The target is an Lcl C-terminal domain-containing protein from Alcaligenaceae.

Target sequence: MQRLQGLQGLPPAARPHYQVGEYAAGQGGIFAGTILGDDGVTYGLIISEEQDIGRYRWGPDGELDLSEWDGLGNTNRLNNSDHPAAFQAARYEKDGHLDFYLPSRREMMVMLANVPKLFNENSWYWTSTPRSESYAWAVDFEHGNVSYNYRVNEFRVRPVRRFPL

Starting minibinder sequence: RKIKRPEMMESEDGKYTLRIYFEGEDDSEKYETNDPEDFEKLLKEALEYAKKNGQEDIAAALEKVIADLNK

The predicted pose of the binder on its target:
């Protein structure tokens, strides 16, 4: 359909507040894209500026009924010294934001799709999503793999926070 | 030469990986097998090495995976 003369000269649509990969001033880090939660809410995701806050084990064995998408809820359930990956992610603070957490499997898939080059390519990163009693999901940014790994491994942790859109 | 950390992996295609990083070194030593008995032998060798160097936290992690393989 041809553009009509009356439509020319309209200002461009208001740009999104943040572009993927852009440091989001005042939000505590880098905008990594969006996720539609199982609660029906679309969230923007902010990852820490640091590529990681260190390496930590996931935790002890045990059956855990945690979420594939809701890393905040998972982290709140794991927020104790027995689960150092989640524990440390929950203590990350930037720009006055205290609501950082260990991303879920699905949240990490968004980051893998949108901002893989912002991660250390020679390392595994933990997610907050468990797998059976002895594993948890992790992401290998070198090969782009999402796989489960033994919880005793000390993998990198990169905190994320979310805000409703 | 002290172990910095082991990484122990099992892939869905049946491959087991033991990767060992050493203190003061940039590279790692990687050992792969698709035989769980070979993987257990690799883990036991690393365990004995860690024990001989007094690295009790590393030894505990290796023992945990060995125990998990025998469940």
């Amino acid at each position: 359909m041809q553009r009509l003369q009356g439509l020319q000269g309209l200002p461009p649509a208001a740009r999104p507040h943040y572009q993927v990969g852009e440091y989001a001033a005042g939000q505590g880090g880098i905008f990594a894209g969006t996720i539609l939660g199982d609660d029906g809410v679309t969230y923007g995701l902010i990852i820490s500026e640091e590529q990681d806050i260190g390496r930590y084990r996931w935790g002890p064995d045990g059956e855990l009924d945690l979420s594939e998408w809701d890393g905040l809820g998972n982290t709140n359930r794991l927020n104790n010294s027995d689960h150092p990956a989640a524990f440390q992610a929950a203590r990350y603070e930037k720009d006055g934001h205290l609501d950082f957490y260990l991303p879920s499997r699905r949240e990490m898939m968004v980051m893998l799709a949108n901002v893989p080059k912002l991660f250390n390519e020679n390392s595994w990163y933990w997610t907050s999503t468990p797998r059976s009693e002895s594993y948890a999901w992790a992401v290998d940014f070198e090969h782009g793999n999402v796989s489960y790994n033994y919880r005793v491994n000390e993998f990198r942790v990169r905190p994320v926070r979310r805000f409703p859109l | 030469r002290k172990i910095k950390r082991p990484e122990m992996m099992e892939s869905e295609d049946g491959k087991y990986t033991l990767r060992i990083y050493f203190e003061g070194e940039d590279d790692s030593e990687k050992y792969e097998t698709n035989d769980p008995e070979d993987f257990e032998k690799l883990l036991k060798e690393a365990l004995e090495y860690a024990k001989k160097n007094g690295q009790e936290d590393i030894a505990a992690a290796l023992e945990k995976v060995i125990a998990d393989l025998n469940k």

All structures and binding effects described here are computed predictions, not measurements.

## Mutant 1: K64L+V65I+K71D

In the starting design, our first template, binder K64 lies against target V152 and forms a salt bridge with target D61. Binder V65 rests on target Y150, and binder K71 pairs with target D61 and E133.

Set against the template, K64L+V65I+K71D shows far inferior predicted binding and is dropped. No reliable bound structure emerges. Removing two lysines and adding an acid near target carboxylates probably hurts, though the three edits cannot be separated.

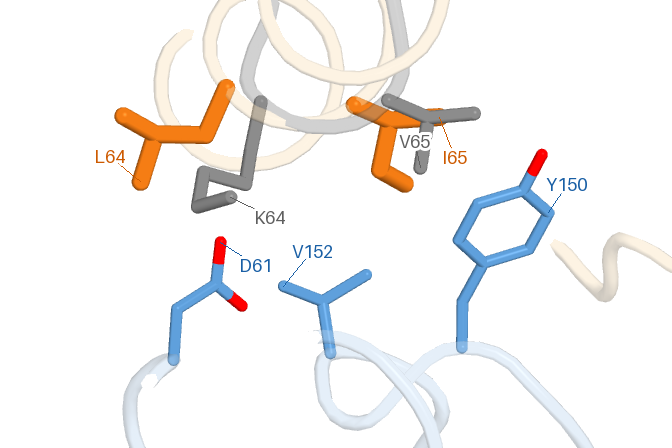
K64L and V65I overlaid on the template's pose near target D61, Y150 and V152, with old side chains gray, new ones orange and target residues blue. Each close-up shows one of several predicted models, with close polar atoms joined by dashes; the text follows the consensus of the predictions, so the two can differ.

## Mutant 2: E10P

Binder E10 sits in a loop and hydrogen-bonds to target Y135. It would seem that E10P leaves predicted affinity much higher, and this mutant becomes the template.

The proline nestles against target Y135, Y148, N149 and Y150. Elsewhere, binder E12 gains a hydrogen bond to target S147, while binder K71 loses its salt bridge to target E133. A nonpolar ring likely suits these tyrosines better than a carboxylate does, and it may also stiffen the loop.

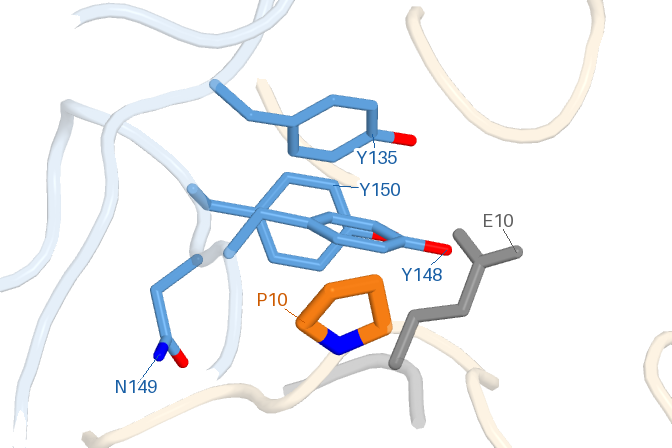
E10P with target Y135, Y148, N149 and Y150.

## Mutant 3: A61P

Binder A61, in the second helix, touches target V152. With the template as the baseline, A61P raises predicted affinity and is carried forward.

Proline meets the same valine, so no new partner explains the gain. Although proline usually strains a helix, its compact ring may fit this spot more closely.

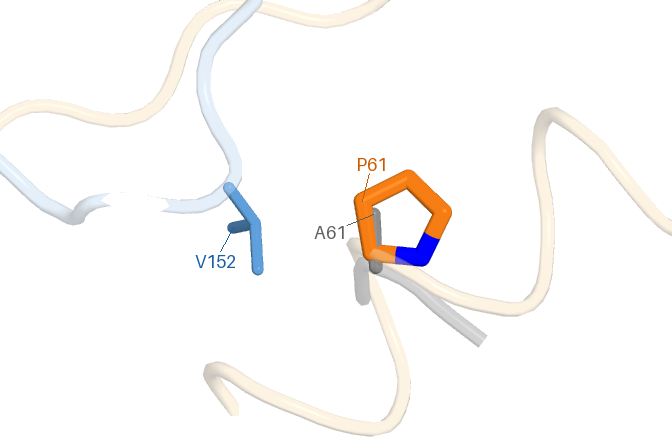
A61P with target V152.

## Mutant 4: K4E+D38E

Neither K4, in the binder's first strand, nor D38, in its first helix, keeps contact with the target. Computationally, the binder carrying K4E+D38E binds favorably compared with the template, so both edits are kept.

The two glutamates make no lasting contact either. The interface does not explain the improvement, and neither edit can be credited alone.

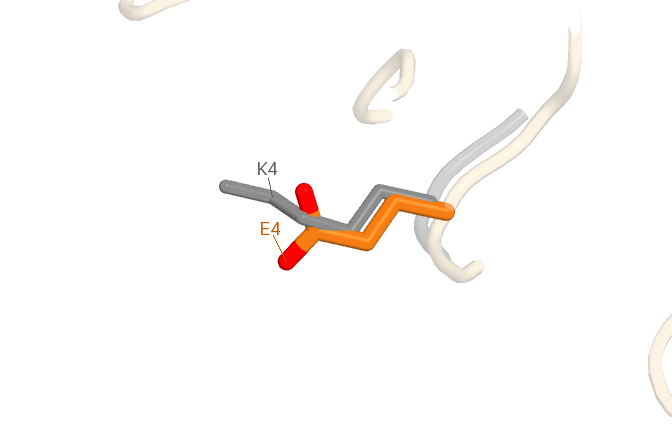
K4E, with no target residue close enough to draw.

## Mutant 5: R5W+V65Y

Binder R5, in the first strand, lies against target R55 despite their shared positive charge, and binder V65 meets target Y150. According to the prediction, R5W+V65Y binds far worse than the template, which stays in place.

The mutant cannot be placed on the target with confidence. Two bulky aromatics may crowd the interface, outweighing any relief from charge repulsion.

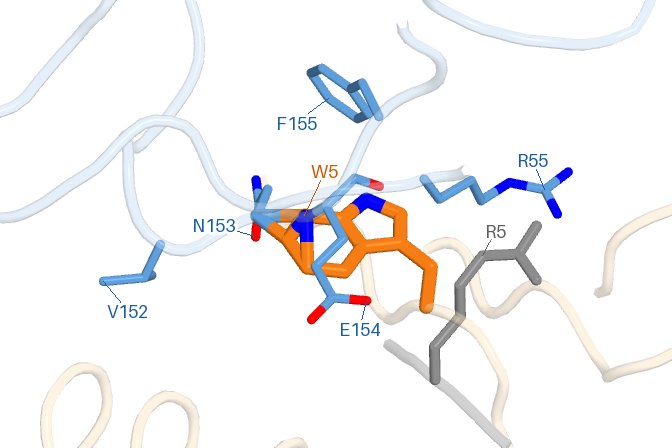
R5W with target R55, V152, N153, E154 and F155.

## Mutant 6: E7I

Binder E7, in the first strand, rests against target F155. When E7I is set against the template, its predicted binding is far inferior, and glutamate stays.

Isoleucine still touches F155, so the contacts leave the loss unexplained. E7 forms a salt bridge with target R55 in the starting design, and its charge may still help even though the template lacks that bridge.

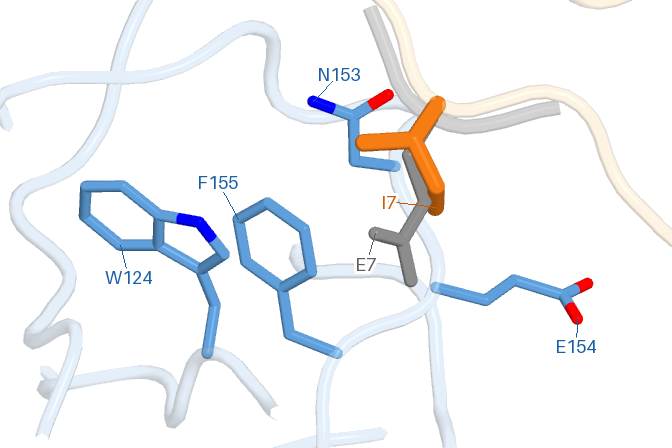
E7I with target W124, N153, E154 and F155.

## Mutant 7: E37A

Binder E37 belongs to the first helix and has no regular partner on the target. It would seem that E37A leaves predicted affinity about where it was, and the template is unchanged. Alanine has no partner either, suggesting that this charge matters little.

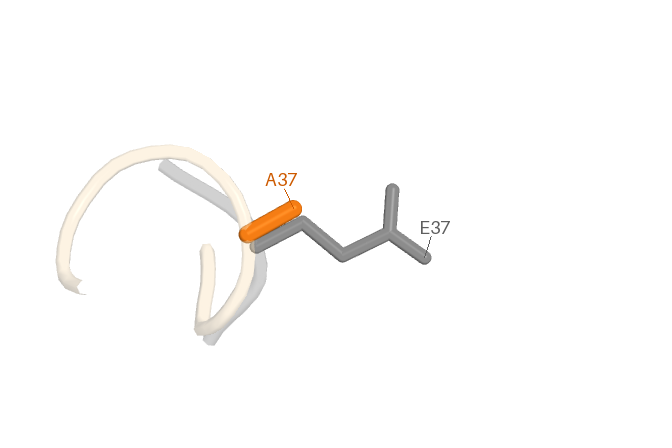
E37A, with no target residue in drawing range.

## Mutant 8: K52E

Binder K52, further along the same helix, makes no sustained contact with the target. Relative to the template, K52E keeps predicted affinity near baseline and is not adopted. Glutamate also stays off the interface, which probably explains why reversing the charge is tolerated.

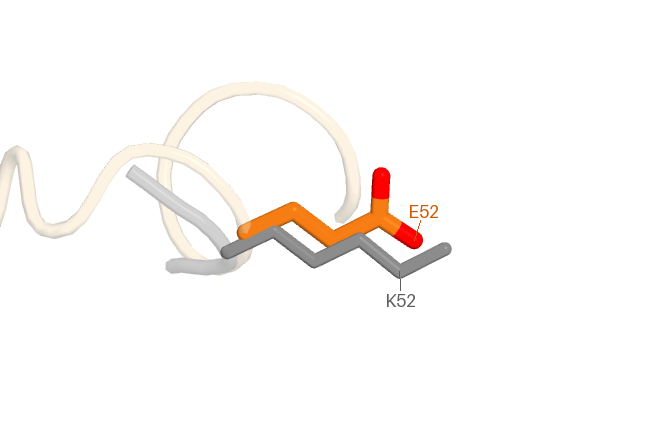
K52E, with no target residue near enough to show.

## Mutant 9: D57N

Binder D57, in the second helix, does not consistently reach the target. Computationally, the binder carrying D57N binds comparably to the template, which is retained. Asparagine adds no contact. Together with the previous two mutants, this suggests that net charge alone is a poor guide here.

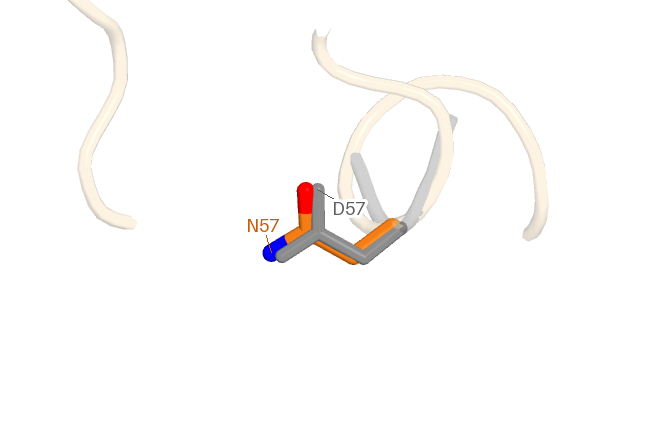
D57N, with no target residue close enough to appear.

## Mutant 10: M9L+S11N+E12H

Binder M9 ends the first strand against target W124 and F155. In the following loop, binder S11 grazes target Y148, and binder E12 touches and hydrogen-bonds to target S147. According to the prediction, M9L+S11N+E12H binds better than the template and replaces it.

L9 keeps the contact with target W124 but not F155, and N11 makes a backbone hydrogen bond with target Y148. H12 leans on target W124 and S147 and hydrogen-bonds to the Y148 backbone. The loop plausibly fastens more securely along this target strand, though the gain belongs to the edits as a group.

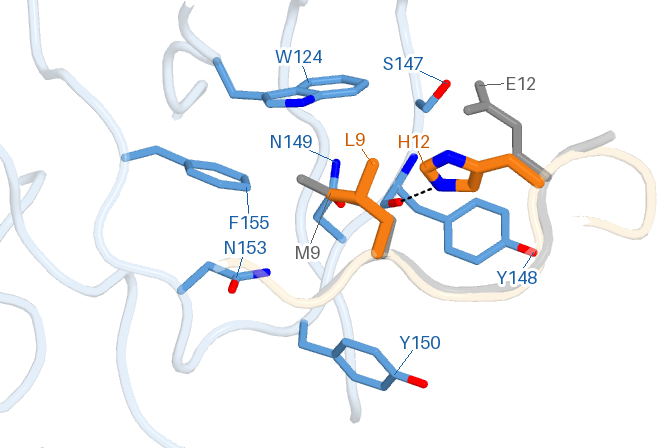
E12H and M9L with target residues including W124, S147, Y148 and F155.

## Mutant 11: P61G+D68E

In the second helix, binder P61 sits on target V152, and binder D68 lies near the similarly charged target D61. Set against the template, P61G+D68E shows inferior predicted binding and is discarded.

Glycine only brushes V152. E68 touches target S134 and Y150 and hydrogen-bonds to S134, but remains close to target D61. Binder K71 regains its salt bridge to target E133, while binder K64 loses its bridge to target D61. That loss, thinner packing and a more flexible helix may outweigh the added contacts.

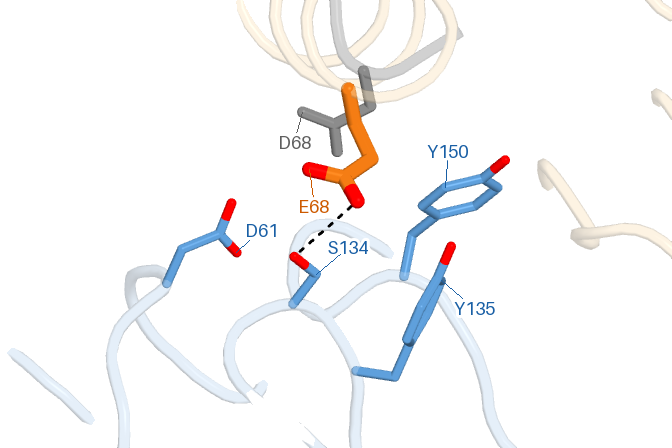
D68E with target D61, S134, Y135 and Y150.

## Mutant 12: P10A+P61K

Binder P10 contacts target Y135, Y148, N149 and Y150, while binder P61 contacts target V152. It would seem that P10A+P61K leaves predicted affinity much lower, so both prolines stay.

A10 reaches only Y150, and binder N11 loses its backbone hydrogen bond to Y148. K61 keeps V152 and adds a salt bridge with target E154. The likeliest reading is that an ion pair cannot repay the lost tyrosine packing, although lysine may carry its own cost.

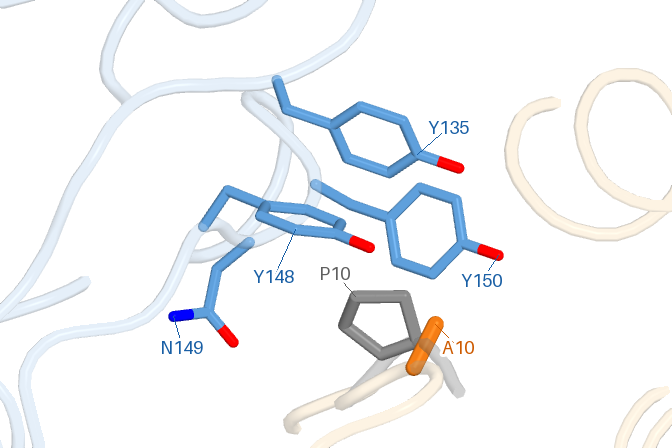
P10A with target Y135, Y148, N149 and Y150.

## Mutant 13: M8Q

Binder M8, in the first strand, presses on target Y150 and makes a backbone hydrogen bond with target N153. With the template as the baseline, M8Q sharply lowers predicted affinity and is rejected.

There is no dependable pose to inspect. Glutamine is close to methionine in length, so its polar amide is the likely problem at a position that seems to need nonpolar packing.

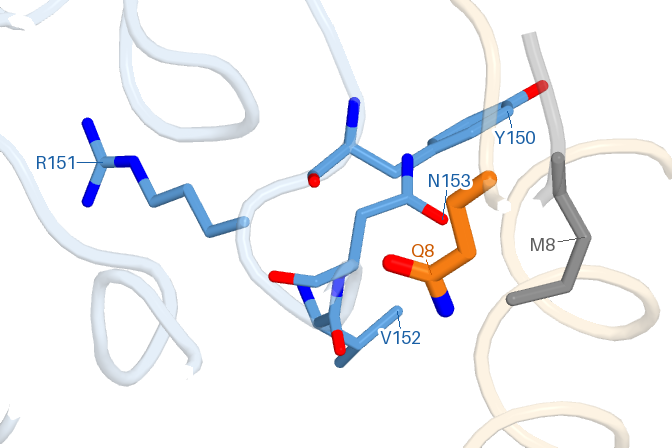
M8Q overlaid on the template's pose, with target Y150, R151, V152 and N153.

## Mutant 14: M8H

M8H puts a ring in place of the same methionine, beside target Y150 and N153. Computationally, this mutant binds very unfavorably compared with the template, and M8 is kept.

Its placement is again uncertain. Histidine and glutamine differ in shape but are both more polar than methionine, supporting the idea that this site prefers a pliable, hydrophobic side chain.

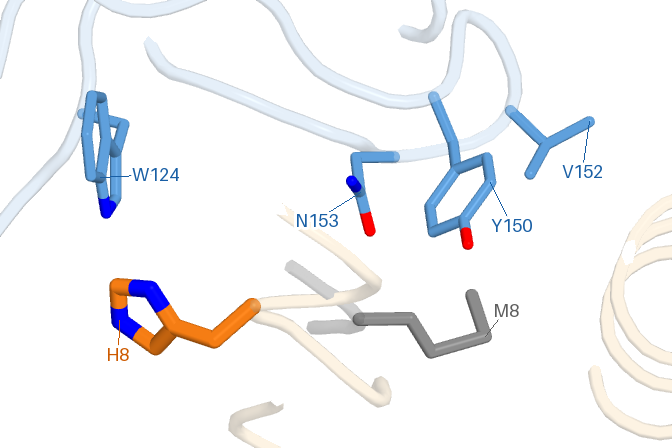
M8H overlaid on the template's pose, with target W124, Y150, V152 and N153.

## Mutant 15: V65Y

Binder V65, which meets target Y150 from the second helix, is now edited alone. Set against the template, V65Y has far inferior predicted binding and is not kept.

No trustworthy complex results, perhaps because tyrosine is too large for the space. This edit could account for the loss in mutant 5, leaving the effect of R5W unknown.

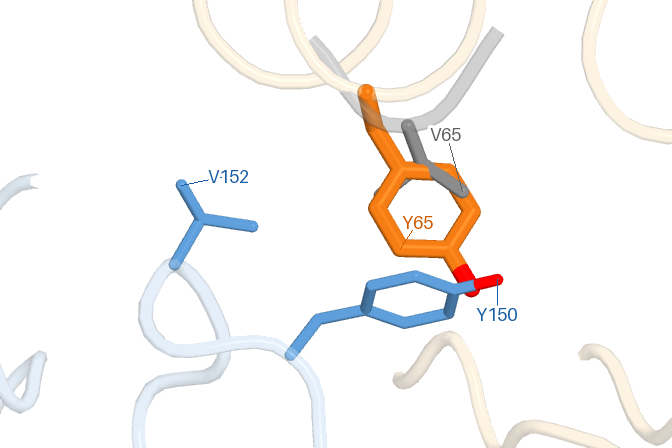
V65Y overlaid on the template's pose, with target Y150 and V152.

## Mutant 16: F39V

Binder F39, in the first helix, makes only glancing contact with target Y150. It would seem that F39V leaves predicted affinity far lower, so the template stands.

The binding mode is unresolved, and so light a contact hardly explains the drop. Phenylalanine may instead support the binder's core and hold the interface residues in position.

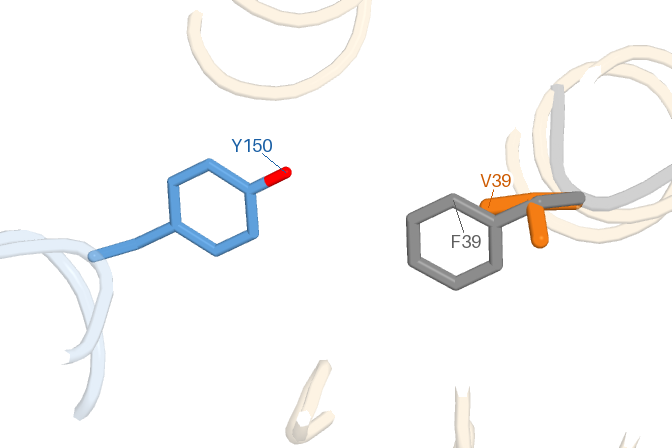
F39V overlaid on the template's pose, with target Y150.

## Mutant 17: E7D+H12N

Binder E7 lies on target F155, while binder H12 touches target W124 and S147 and bonds to the target's Y148 backbone. Relative to the template, E7D+H12N lowers predicted affinity and is set aside.

The shorter D7 only skims target N153, E154 and F155. N12 touches Y148 and hydrogen-bonds to its backbone and to S147, but gives up W124. Binder N11 also loses its backbone bond to Y148. Reduced contact with the target's aromatics may be responsible, through either edit or both.

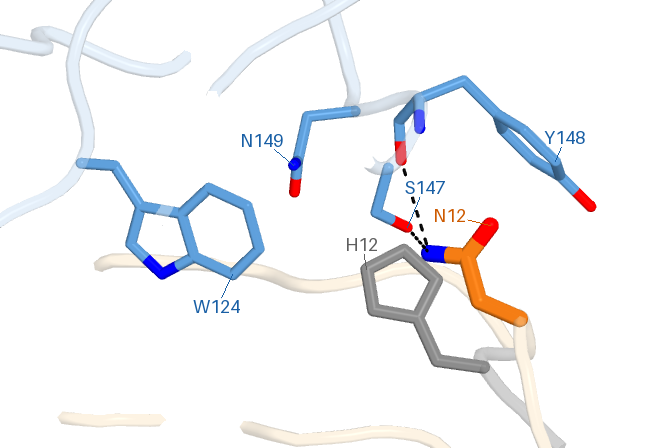
H12N with target W124, S147, Y148 and N149.

## Mutant 18: E7R+P10L+K71R

Binder E7 meets target F155, binder P10 sits among the target's tyrosines, and the binder's terminal K71 just reaches target D61. According to the prediction, E7R+P10L+K71R binds far worse than the template, and none of its edits is retained.

No convincing pose is found. Reversing the charge at position 7 and losing the ring at position 10 are both plausible causes, but neither is isolated.

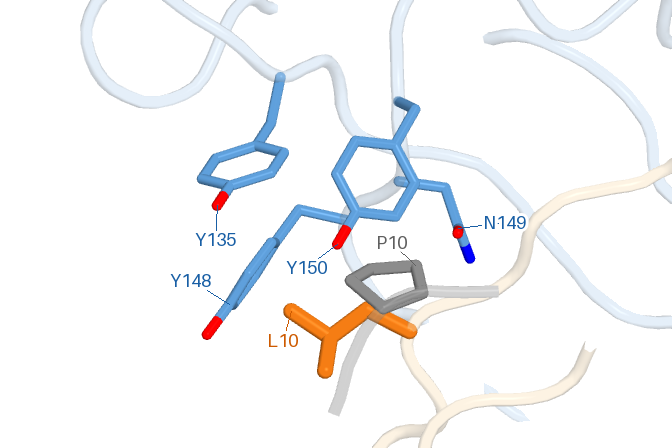
P10L with target Y135, Y148, N149 and Y150.

## What the predictions favor

The best design is mutant 10, which carries K4E+M9L+E10P+S11N+E12H+D38E+A61P. Its interface is modelled with confidence, and it is predicted to bind far better than the starting design.

Final sequence: RKIERPEMLPNHDGKYTLRIYFEGEDDSEKYETNDPEEFEKLLKEALEYAKKNGQEDIAAPLEKVIADLNK

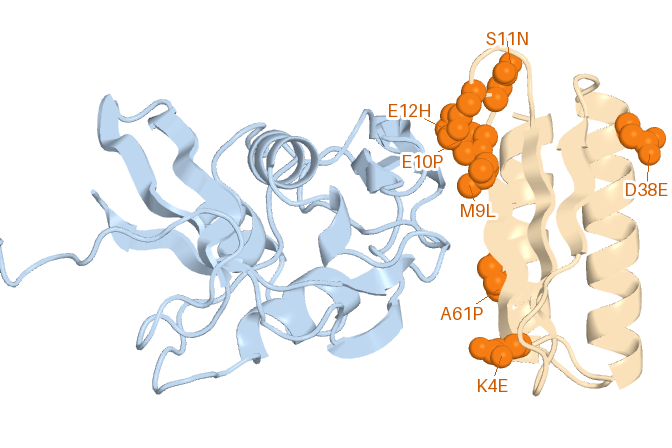
The final complex, with the target pale blue, the binder pale orange and side chains that differ from the start as orange spheres.

The predictions favor a binder that fits closely against the target's aromatic residues. Proline at binder position 10, facing target Y135, Y148 and Y150, gives the clearest single gain. Around it, L9, N11 and H12 are favored as a set, covering target W124 and hydrogen-bonding to target Y148.

In the binder's first strand, the preference is for methionine at 8, against target Y150, and glutamate at 7, against target F155. The second helix does best with compact nonpolar residues, proline at 61 and valine at 65, and retains K64 opposite target D61. Binder F39 is worth preserving despite its slight contact. Away from the interface, K4E+D38E helps for unclear reasons, while the edits at 37, 52 and 57 make little difference.

The predictions argue against polar replacements at binder position 8, isoleucine at 7, a bulky aromatic at 65 and a smaller side chain at 39. They also caution against giving up close packing for an extra hydrogen bond or salt bridge.